Researcher: The binder covers a surface of strands, edged by helices and loops, on a DUF304 domain-containing protein from Tsukamurella.

The target sequence is MSDLSWPAARIVGRTAIRGYLELGDSHLRFRPAGLAAKMQGAPFAVQLRHLAGAGVVETTGLLRRGKHRLCVTLGDASEQVFDVSRPDEVAAAIRERIPGGAA

The starting design, a 74-residue minibinder, is NNLSEDERFARMLESMLEEILLEVYEEMKREGASPEEIRRALYEAYEAFKKYYNLSPDLEPFKRLFEEFVKERV

Predicted complex (target, then binder):
């Protein structure tokens, strides 16, 4: 199975960190773009077996419009939130690779 | 098996750190930074990586990778 990659922004608090979200056979990782983001340490990586699920959440965006974002839930109930194009399709791709088929 | 997957994941994380260090190094070199400025930037990147990444308490492989990177290039 080939790795998949999408331009993304990782949402940490009020900050959006641009980079790439990458999905492999057994892991999901976020690679920040740009030197400043790398020096501020916004990379993320997790084994897929430690994910509880992936889905779409709606959050308040600029101009008070609703914004649909990818939400990845870990086994400890913590969440990672990303801006991606077509978050429903990305969530489905992630769910397909989670062992045991998570929601 | 979990041990083999855990080892592959650890190697991937080491690769991520090495990529970050290399990108910081190349950008600082492109900007004409001094060796001392490069060491500081690499150290800051290494410390930031440790802050946002949780492995087992044993961080020795990442420390060794960092030290060898600096010794070899700076």
């Amino acid at each position: 199975m080939s790795d998949l990659s999408w331009p993304a922004a990782r949402i940490v608090g009020r900050t959006a960190i641009r980079g790439y979200l990458e999905l492999g056979d057994s892991h999901l990782r976020f690679r920040p773009a740009g030197l400043a983001a790398k020096m501020q340490g916004a990379p993320f990586a997790v084994q897929l077996r430690h994910l509880a699920g992936a889905g779409v959440v709606e959050t308040t965006g600029l101009l008070r419009r609703g914004k649909h974002r990818l939400c990845v839930t870990l086994g400890d109930a913590s969440e990672q939130v990303f801006d991606v194009s077509r978050p429903d399709e990305v969530a489905a791709a992630i769910r397909e690779r989670i062992p045991g088929g998570a929601a | 098996n979990n041990l083999s997957e855990d080892e592959r994941f650890a190697r991937m994380l080491e690769s991520m750190l090495e990529e970050i260090l290399l990108e910081v190094y190349e950008e600082m070199k492109r900007e004409g930074a001094s060796p001392e400025e490069i060491r500081r930037a690499l150290y800051e990147a290494y410390e930031a990586f440790k802050k946002y990444y949780n492995l087992s308490p044993d961080l020795e492989p990442f420390k060794r990778l960092f030290e060898e990177f600096v010794k070899e290039r700076v």

Modeller: Everything said here about binding comes from predicted structures, and nothing is measured. The binder's first helix runs across the target's strands to Leu35, Lys38 and Met39, with its second helix near target Gly41.

Researcher: What does p.Phe9Ala do? Binder Phe9 rests on target His27, Ala45, Val46 and Gln47.

Modeller: Predicted affinity falls steeply. No reliable binding pose emerges, probably because a methyl group cannot fill the ring's space.

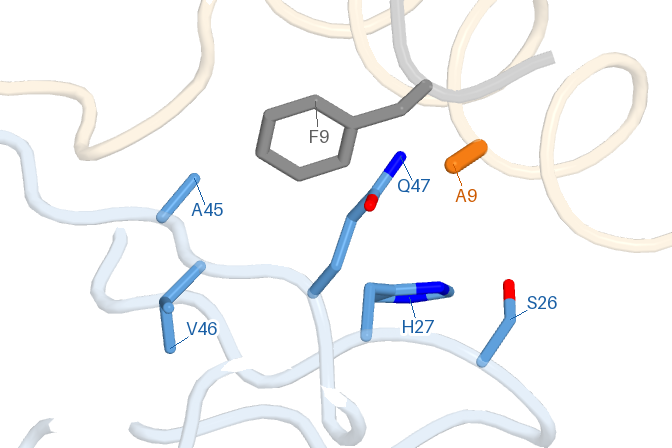
Binder p.Phe9Ala beside target Ser26, His27, Ala45, Val46 and Gln47, with the old side chain gray, the new one orange and target residues blue. These views use one predicted model apiece and draw its polar contacts as dashes; some don't hold up in repeat predictions, and the text doesn't count them.

Researcher: And p.Ala41Met, in the second helix, where alanine just grazes target Met39?

Modeller: That is expected to help, and it becomes the working design. Binder Met41 and Ala45 both now lie against Met39, suggesting that the longer side chain completes a hydrophobic patch.

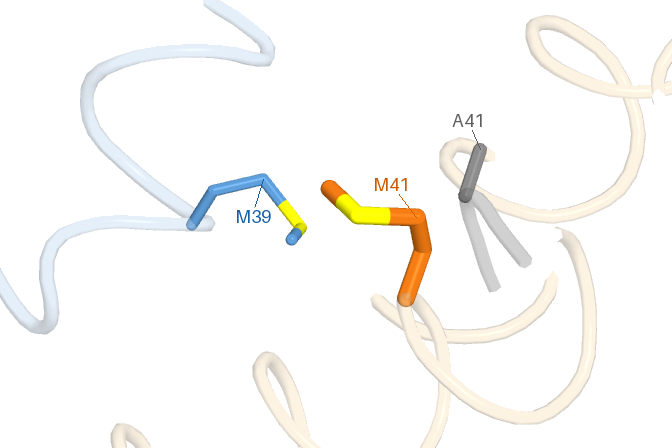
Binder p.Ala41Met beside target Met39.

Researcher: Suppose that methionine on target Met39 changes again, with p.Met41Asn?

Modeller: The predicted effect is negative, so methionine stays. Asparagine still reaches Met39, but binder Ala45 no longer does. A polar amide likely suits this greasy neighbour less well.

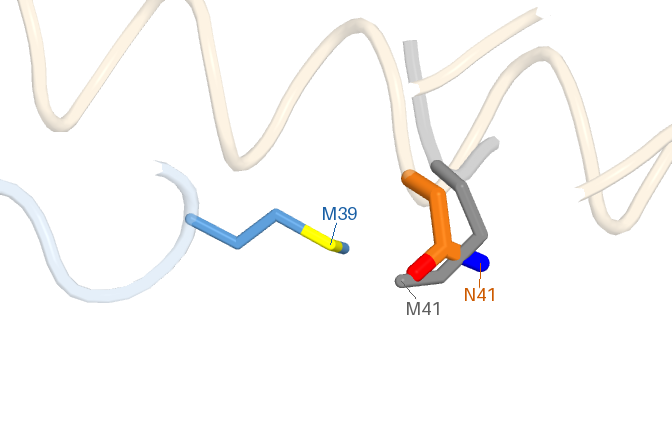
Binder p.Met41Asn beside target Met39.

Researcher: Binder Ala45 also leans on target Met39. What about p.Ala45Glu?

Modeller: It is expected to hurt badly and is dropped. The binder has no dependable placement, perhaps because a larger, charged group fits poorly against methionine.

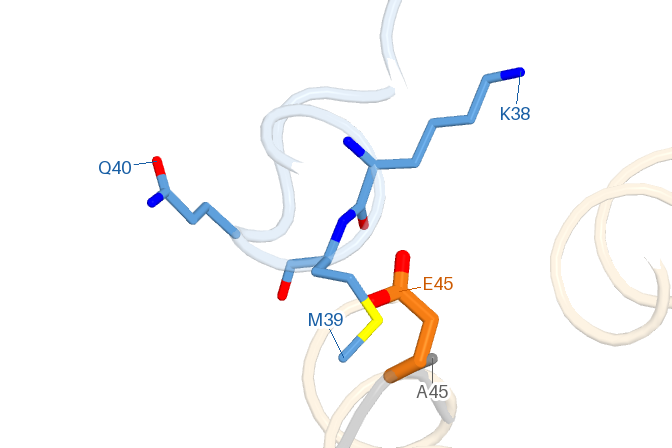
Binder p.Ala45Glu, overlaid on the earlier design's pose, with target Lys38, Met39 and Gln40.

Researcher: How about p.Glu19Asn with p.Ala45Arg? Binder Glu19 forms a salt bridge with target Arg31, and Ala45 touches target Met39.

Modeller: Predicted affinity falls, and neither is kept. Arg45 lies on Met39 and hydrogen-bonds to its backbone, but Asn19 finds no lasting partner. Binder Ile20 shifts from target Lys38 to Pro43, and binder Val24 leaves target Leu35. Either the lost bridge or the added bulk could be responsible.

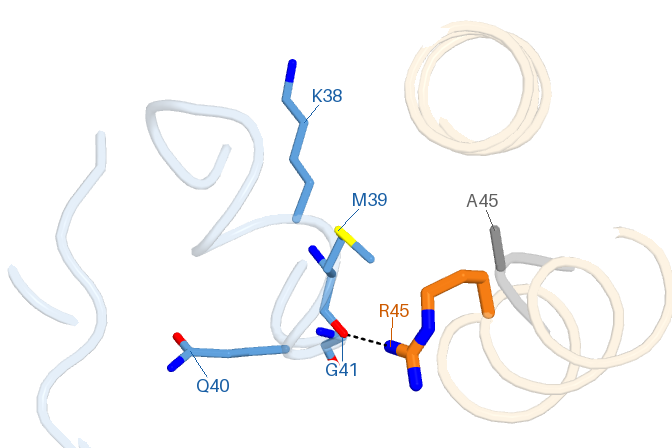
Binder p.Ala45Arg with target Lys38, Met39, Gln40 and Gly41.

Researcher: What of p.Glu5Leu with p.Asp6Ser? Both binder acids bond to target Gln47 and Arg49, and Glu5 also touches target Ser26.

Modeller: The predicted effect is strongly negative, so both acids remain. No convincing complex forms, plausibly because Arg49 loses both its negatively charged partners.

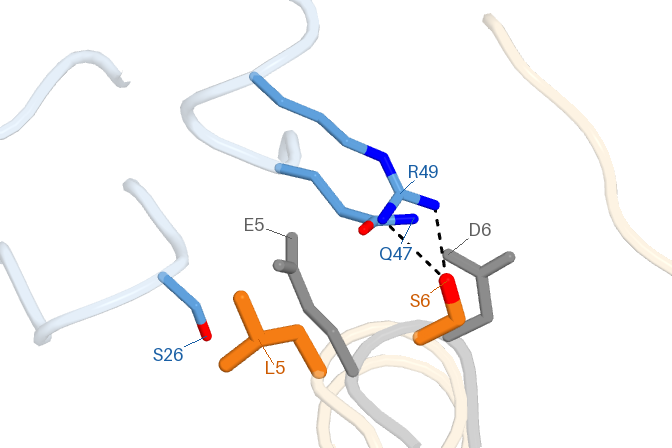
Binder p.Glu5Leu and p.Asp6Ser with target Ser26, Gln47 and Arg49.

Researcher: And p.Asp6Glu alone, lengthening the acid that bonds to target Gln47 and Arg49?

Modeller: It is expected to hurt, and aspartate stays. Glu6 keeps the salt bridge, but it and binder Glu5 both lose their hydrogen bonds to Gln47. New contacts from binder Tyr52 to target Gln40, and binder Tyr53 to target Pro43 and Phe44, do not compensate. Length seems to matter alongside charge.

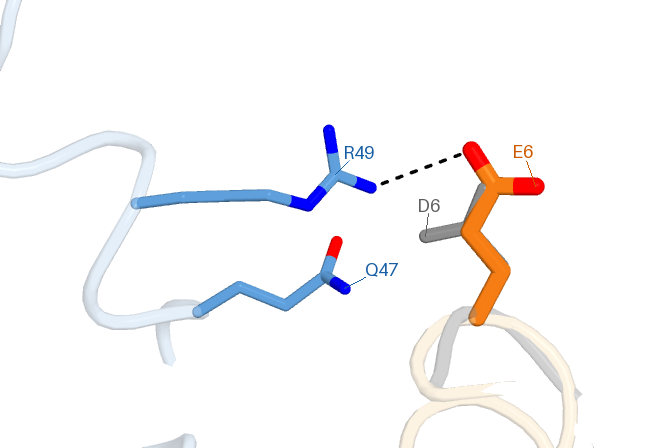
Binder p.Asp6Glu with target Gln47 and Arg49.

Researcher: Consider p.Phe9Val, p.Glu23Asp and p.Glu44Gln. Binder Phe9 sits on the strands, Glu23 pairs with target Lys38, and Glu44 brushes target Met39.

Modeller: Predicted affinity falls sharply, and all three are discarded. The pose is uncertain. Losing the ring could suffice, as with alanine, though the shorter acid may also miss Lys38.

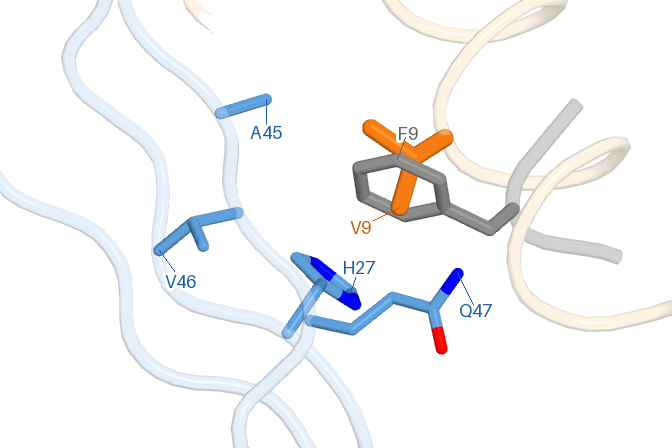
Binder p.Phe9Val with target His27, Ala45, Val46 and Gln47.

Researcher: What about p.Phe9Tyr, p.Met12Lys and p.Glu23Thr? Besides Phe9 on the strands and Glu23 on target Lys38, this involves binder Met12, which covers target His27 and Arg29.

Modeller: Together they are expected to hurt greatly, so none is adopted. No trustworthy pose results. Lysine might repel Arg29, and threonine cannot form a salt bridge, but the substitutions cannot be judged separately.

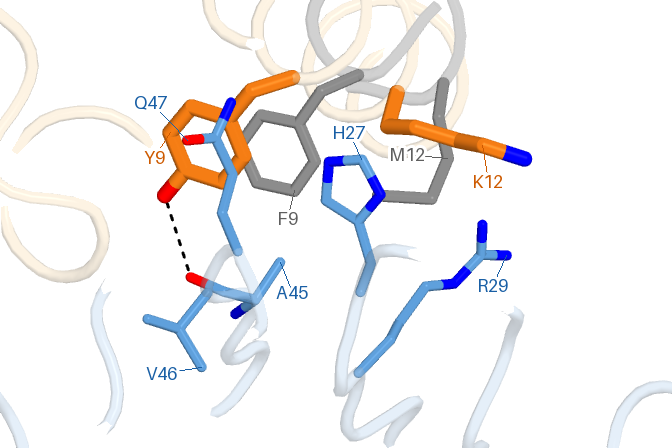
Binder p.Phe9Tyr and p.Met12Lys with target His27, Arg29, Ala45, Val46 and Gln47.

Researcher: And p.Met41Leu with p.Asn54Gln? Binder Met41 lies on target Met39, while Asn54, in a loop, skims target Val46.

Modeller: Predicted affinity is about level, and the working design stands. Leu41 only brushes Met39, and Gln54 has no stable contact. Leucine may preserve enough hydrophobic character, although opposing effects could be cancelling.

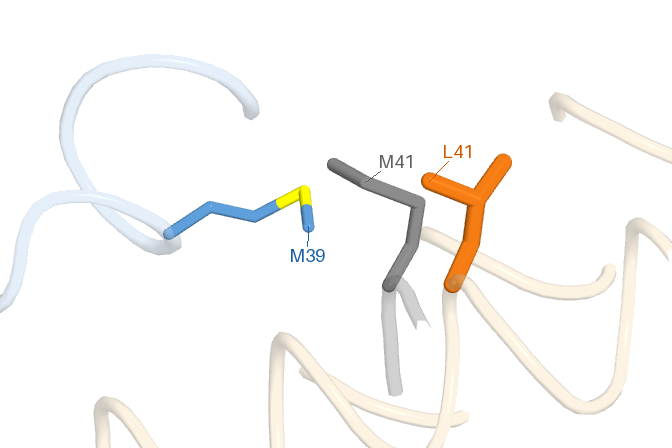
Binder p.Met41Leu beside target Met39.

Researcher: Binder Glu27 rests against target Leu35. What follows from p.Glu27Met?

Modeller: The predicted effect is neutral, so glutamate remains. Methionine touches Leu35 too, while binder Glu23 shifts its packing from target Lys38 to Leu35. Either side chain apparently offers enough carbon surface.

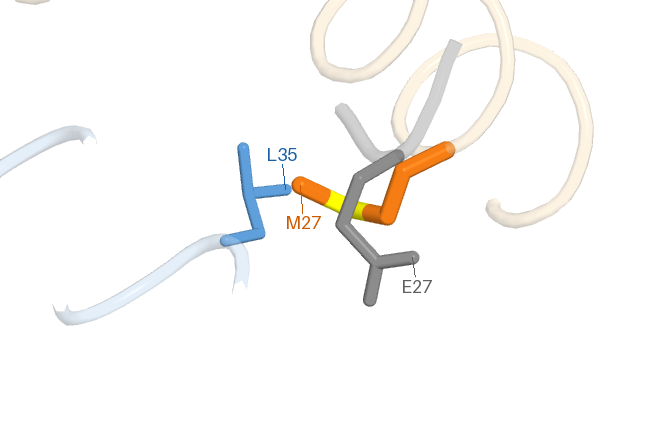
Binder p.Glu27Met beside target Leu35.

Researcher: What about p.Ala48Asn with p.Tyr52Gly? Binder Ala48 lightly touches target Met39 and Gly41, and Tyr52 lies on that same glycine.

Modeller: The pair is expected to help and joins the working design. Asn48 hydrogen-bonds to the Met39 backbone and meets target Gln40. Gly52 just grazes target Gly41 and Pro43, and binder Val24 loses target Leu35. The new bond, the reduced bulk or both could explain the gain.

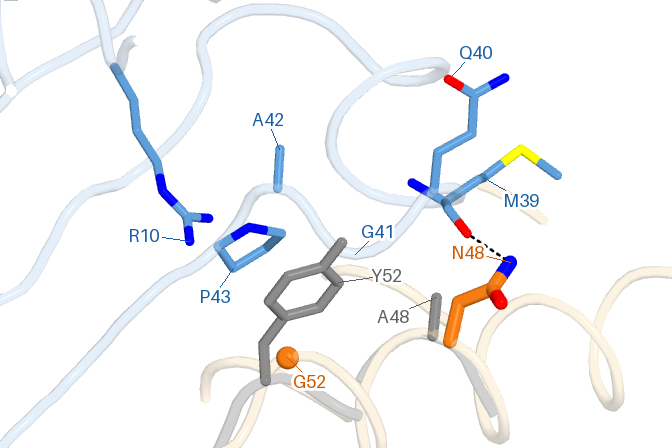
Binder p.Tyr52Gly and p.Ala48Asn with target Arg10, Met39, Gln40, Gly41, Ala42 and Pro43.

Researcher: Binder Tyr53, in the loop, has no consistent target contact. How does p.Tyr53Met fare?

Modeller: Predicted affinity rises, and the substitution is carried forward. Met53 settles onto target Pro43, Phe44 and Ala45, and binder Met16 regains contact with target Arg29. A flexible side chain probably fits this nonpolar stretch better than a rigid ring.

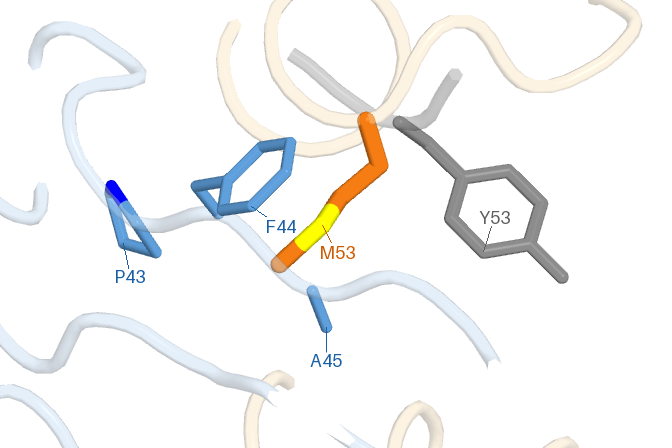
Binder p.Tyr53Met with target Pro43, Phe44 and Ala45.

Researcher: And p.Phe9Gln with p.Met16Ile, changing the binder's ring on the strands and its methionine on target Arg29?

Modeller: The predicted effect is severely negative, and both are left out. The binder has no credible pose. This fits a need for an aromatic ring at 9, though branched isoleucine may contribute.

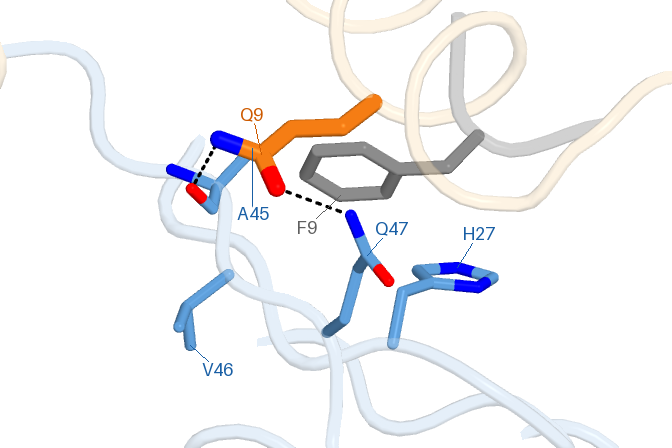
Binder p.Phe9Gln with target His27, Ala45, Val46 and Gln47.

Researcher: What about p.Phe9Tyr, p.Asn54Gln and p.Ser56Pro? Binder Phe9 still lies on the strands, while Asn54 and Ser56 now lack any regular target contact.

Modeller: Predicted affinity rises, and all three enter the working design. Tyr9 keeps the ring's contacts and adds hydrogen bonds to the backbone of target Ala45 and Val46. Gln54 touches target Val46 and His50, bonds backbone to backbone with target Ala45, and hydrogen-bonds to Gln47's backbone and side chain. Pro56 makes no lasting contact but may stiffen the loop. The credit cannot be divided, and since Tyr9 and Gln54 each appear in earlier designs without a gain, context seems to matter.

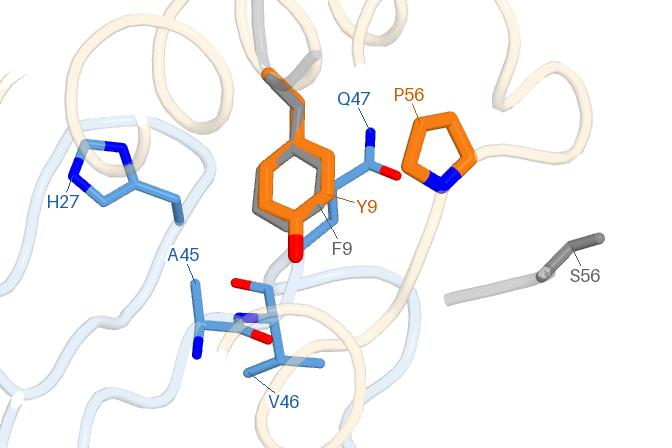
Binder p.Phe9Tyr and p.Ser56Pro with target His27, Ala45, Val46 and Gln47.

Researcher: Binder Leu55 has no steady hold on the target. What does p.Leu55Pro do?

Modeller: It is expected to hurt considerably, so leucine stays. Pro55 has no steady contact either, but binder Glu5 and Gln54 lose their hydrogen bonds to target Gln47. Binder Met16 and Ile20 gain target Pro43, and binder Gly52 gains a backbone bond to target Ala45. Proline probably reshapes the loop and shifts the binder.

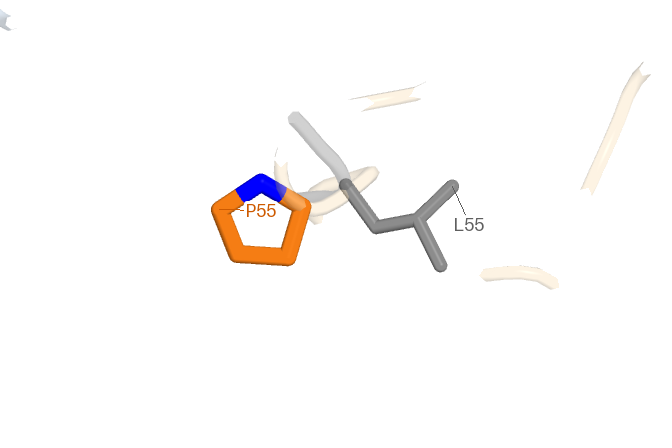
Binder p.Leu55Pro, with no target residue near enough to be drawn.

Researcher: Which design is best overall?

Modeller: The one with p.Phe9Tyr, p.Ala41Met, p.Ala48Asn, p.Tyr52Gly, p.Tyr53Met, p.Asn54Gln and p.Ser56Pro. Its predicted affinity is far above the starting design's, and its interface is confidently modelled.

Its sequence is NNLSEDERYARMLESMLEEILLEVYEEMKREGASPEEIRRMLYEAYENFKKGMQLPPDLEPFKRLFEEFVKERV

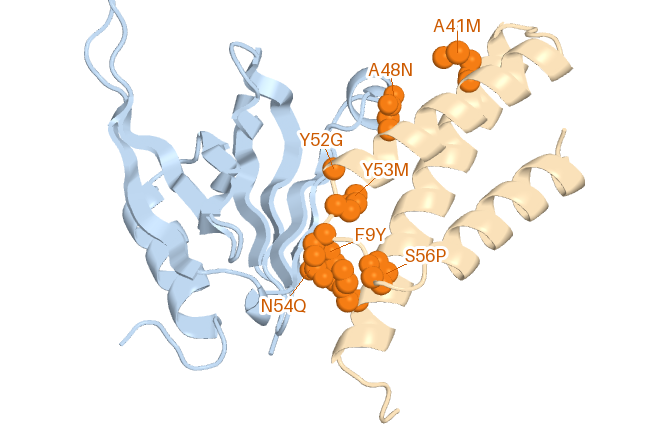
The whole final complex, with the target pale blue, the binder pale orange and side chains that differ from the start as orange spheres.

Researcher: So what does this target want from a binder?

Modeller: The predictions favor an aromatic ring at binder position 9, over target His27 and Ala45 to Gln47, with Glu5 and Asp6 facing target Gln47 and Arg49. The best design also keeps Met12 and Met16 on target Arg29, and Glu19 and Glu23 paired with target Arg31 and Lys38, though none of these four is changed alone.

Around target Met39, they favor a sizeable hydrophobic side chain at binder 41, alanine at 45, and Asn48 together with Gly52. In the binder's loop, they favor Met53 on target Pro43 to Ala45, and Gln54 along the strand when accompanied by Tyr9 and Pro56. They disfavor losing the ring at 9, removing the acids at 5 and 6, lengthening Asp6, and placing asparagine at 41, a large charged residue at 45 or proline at 55.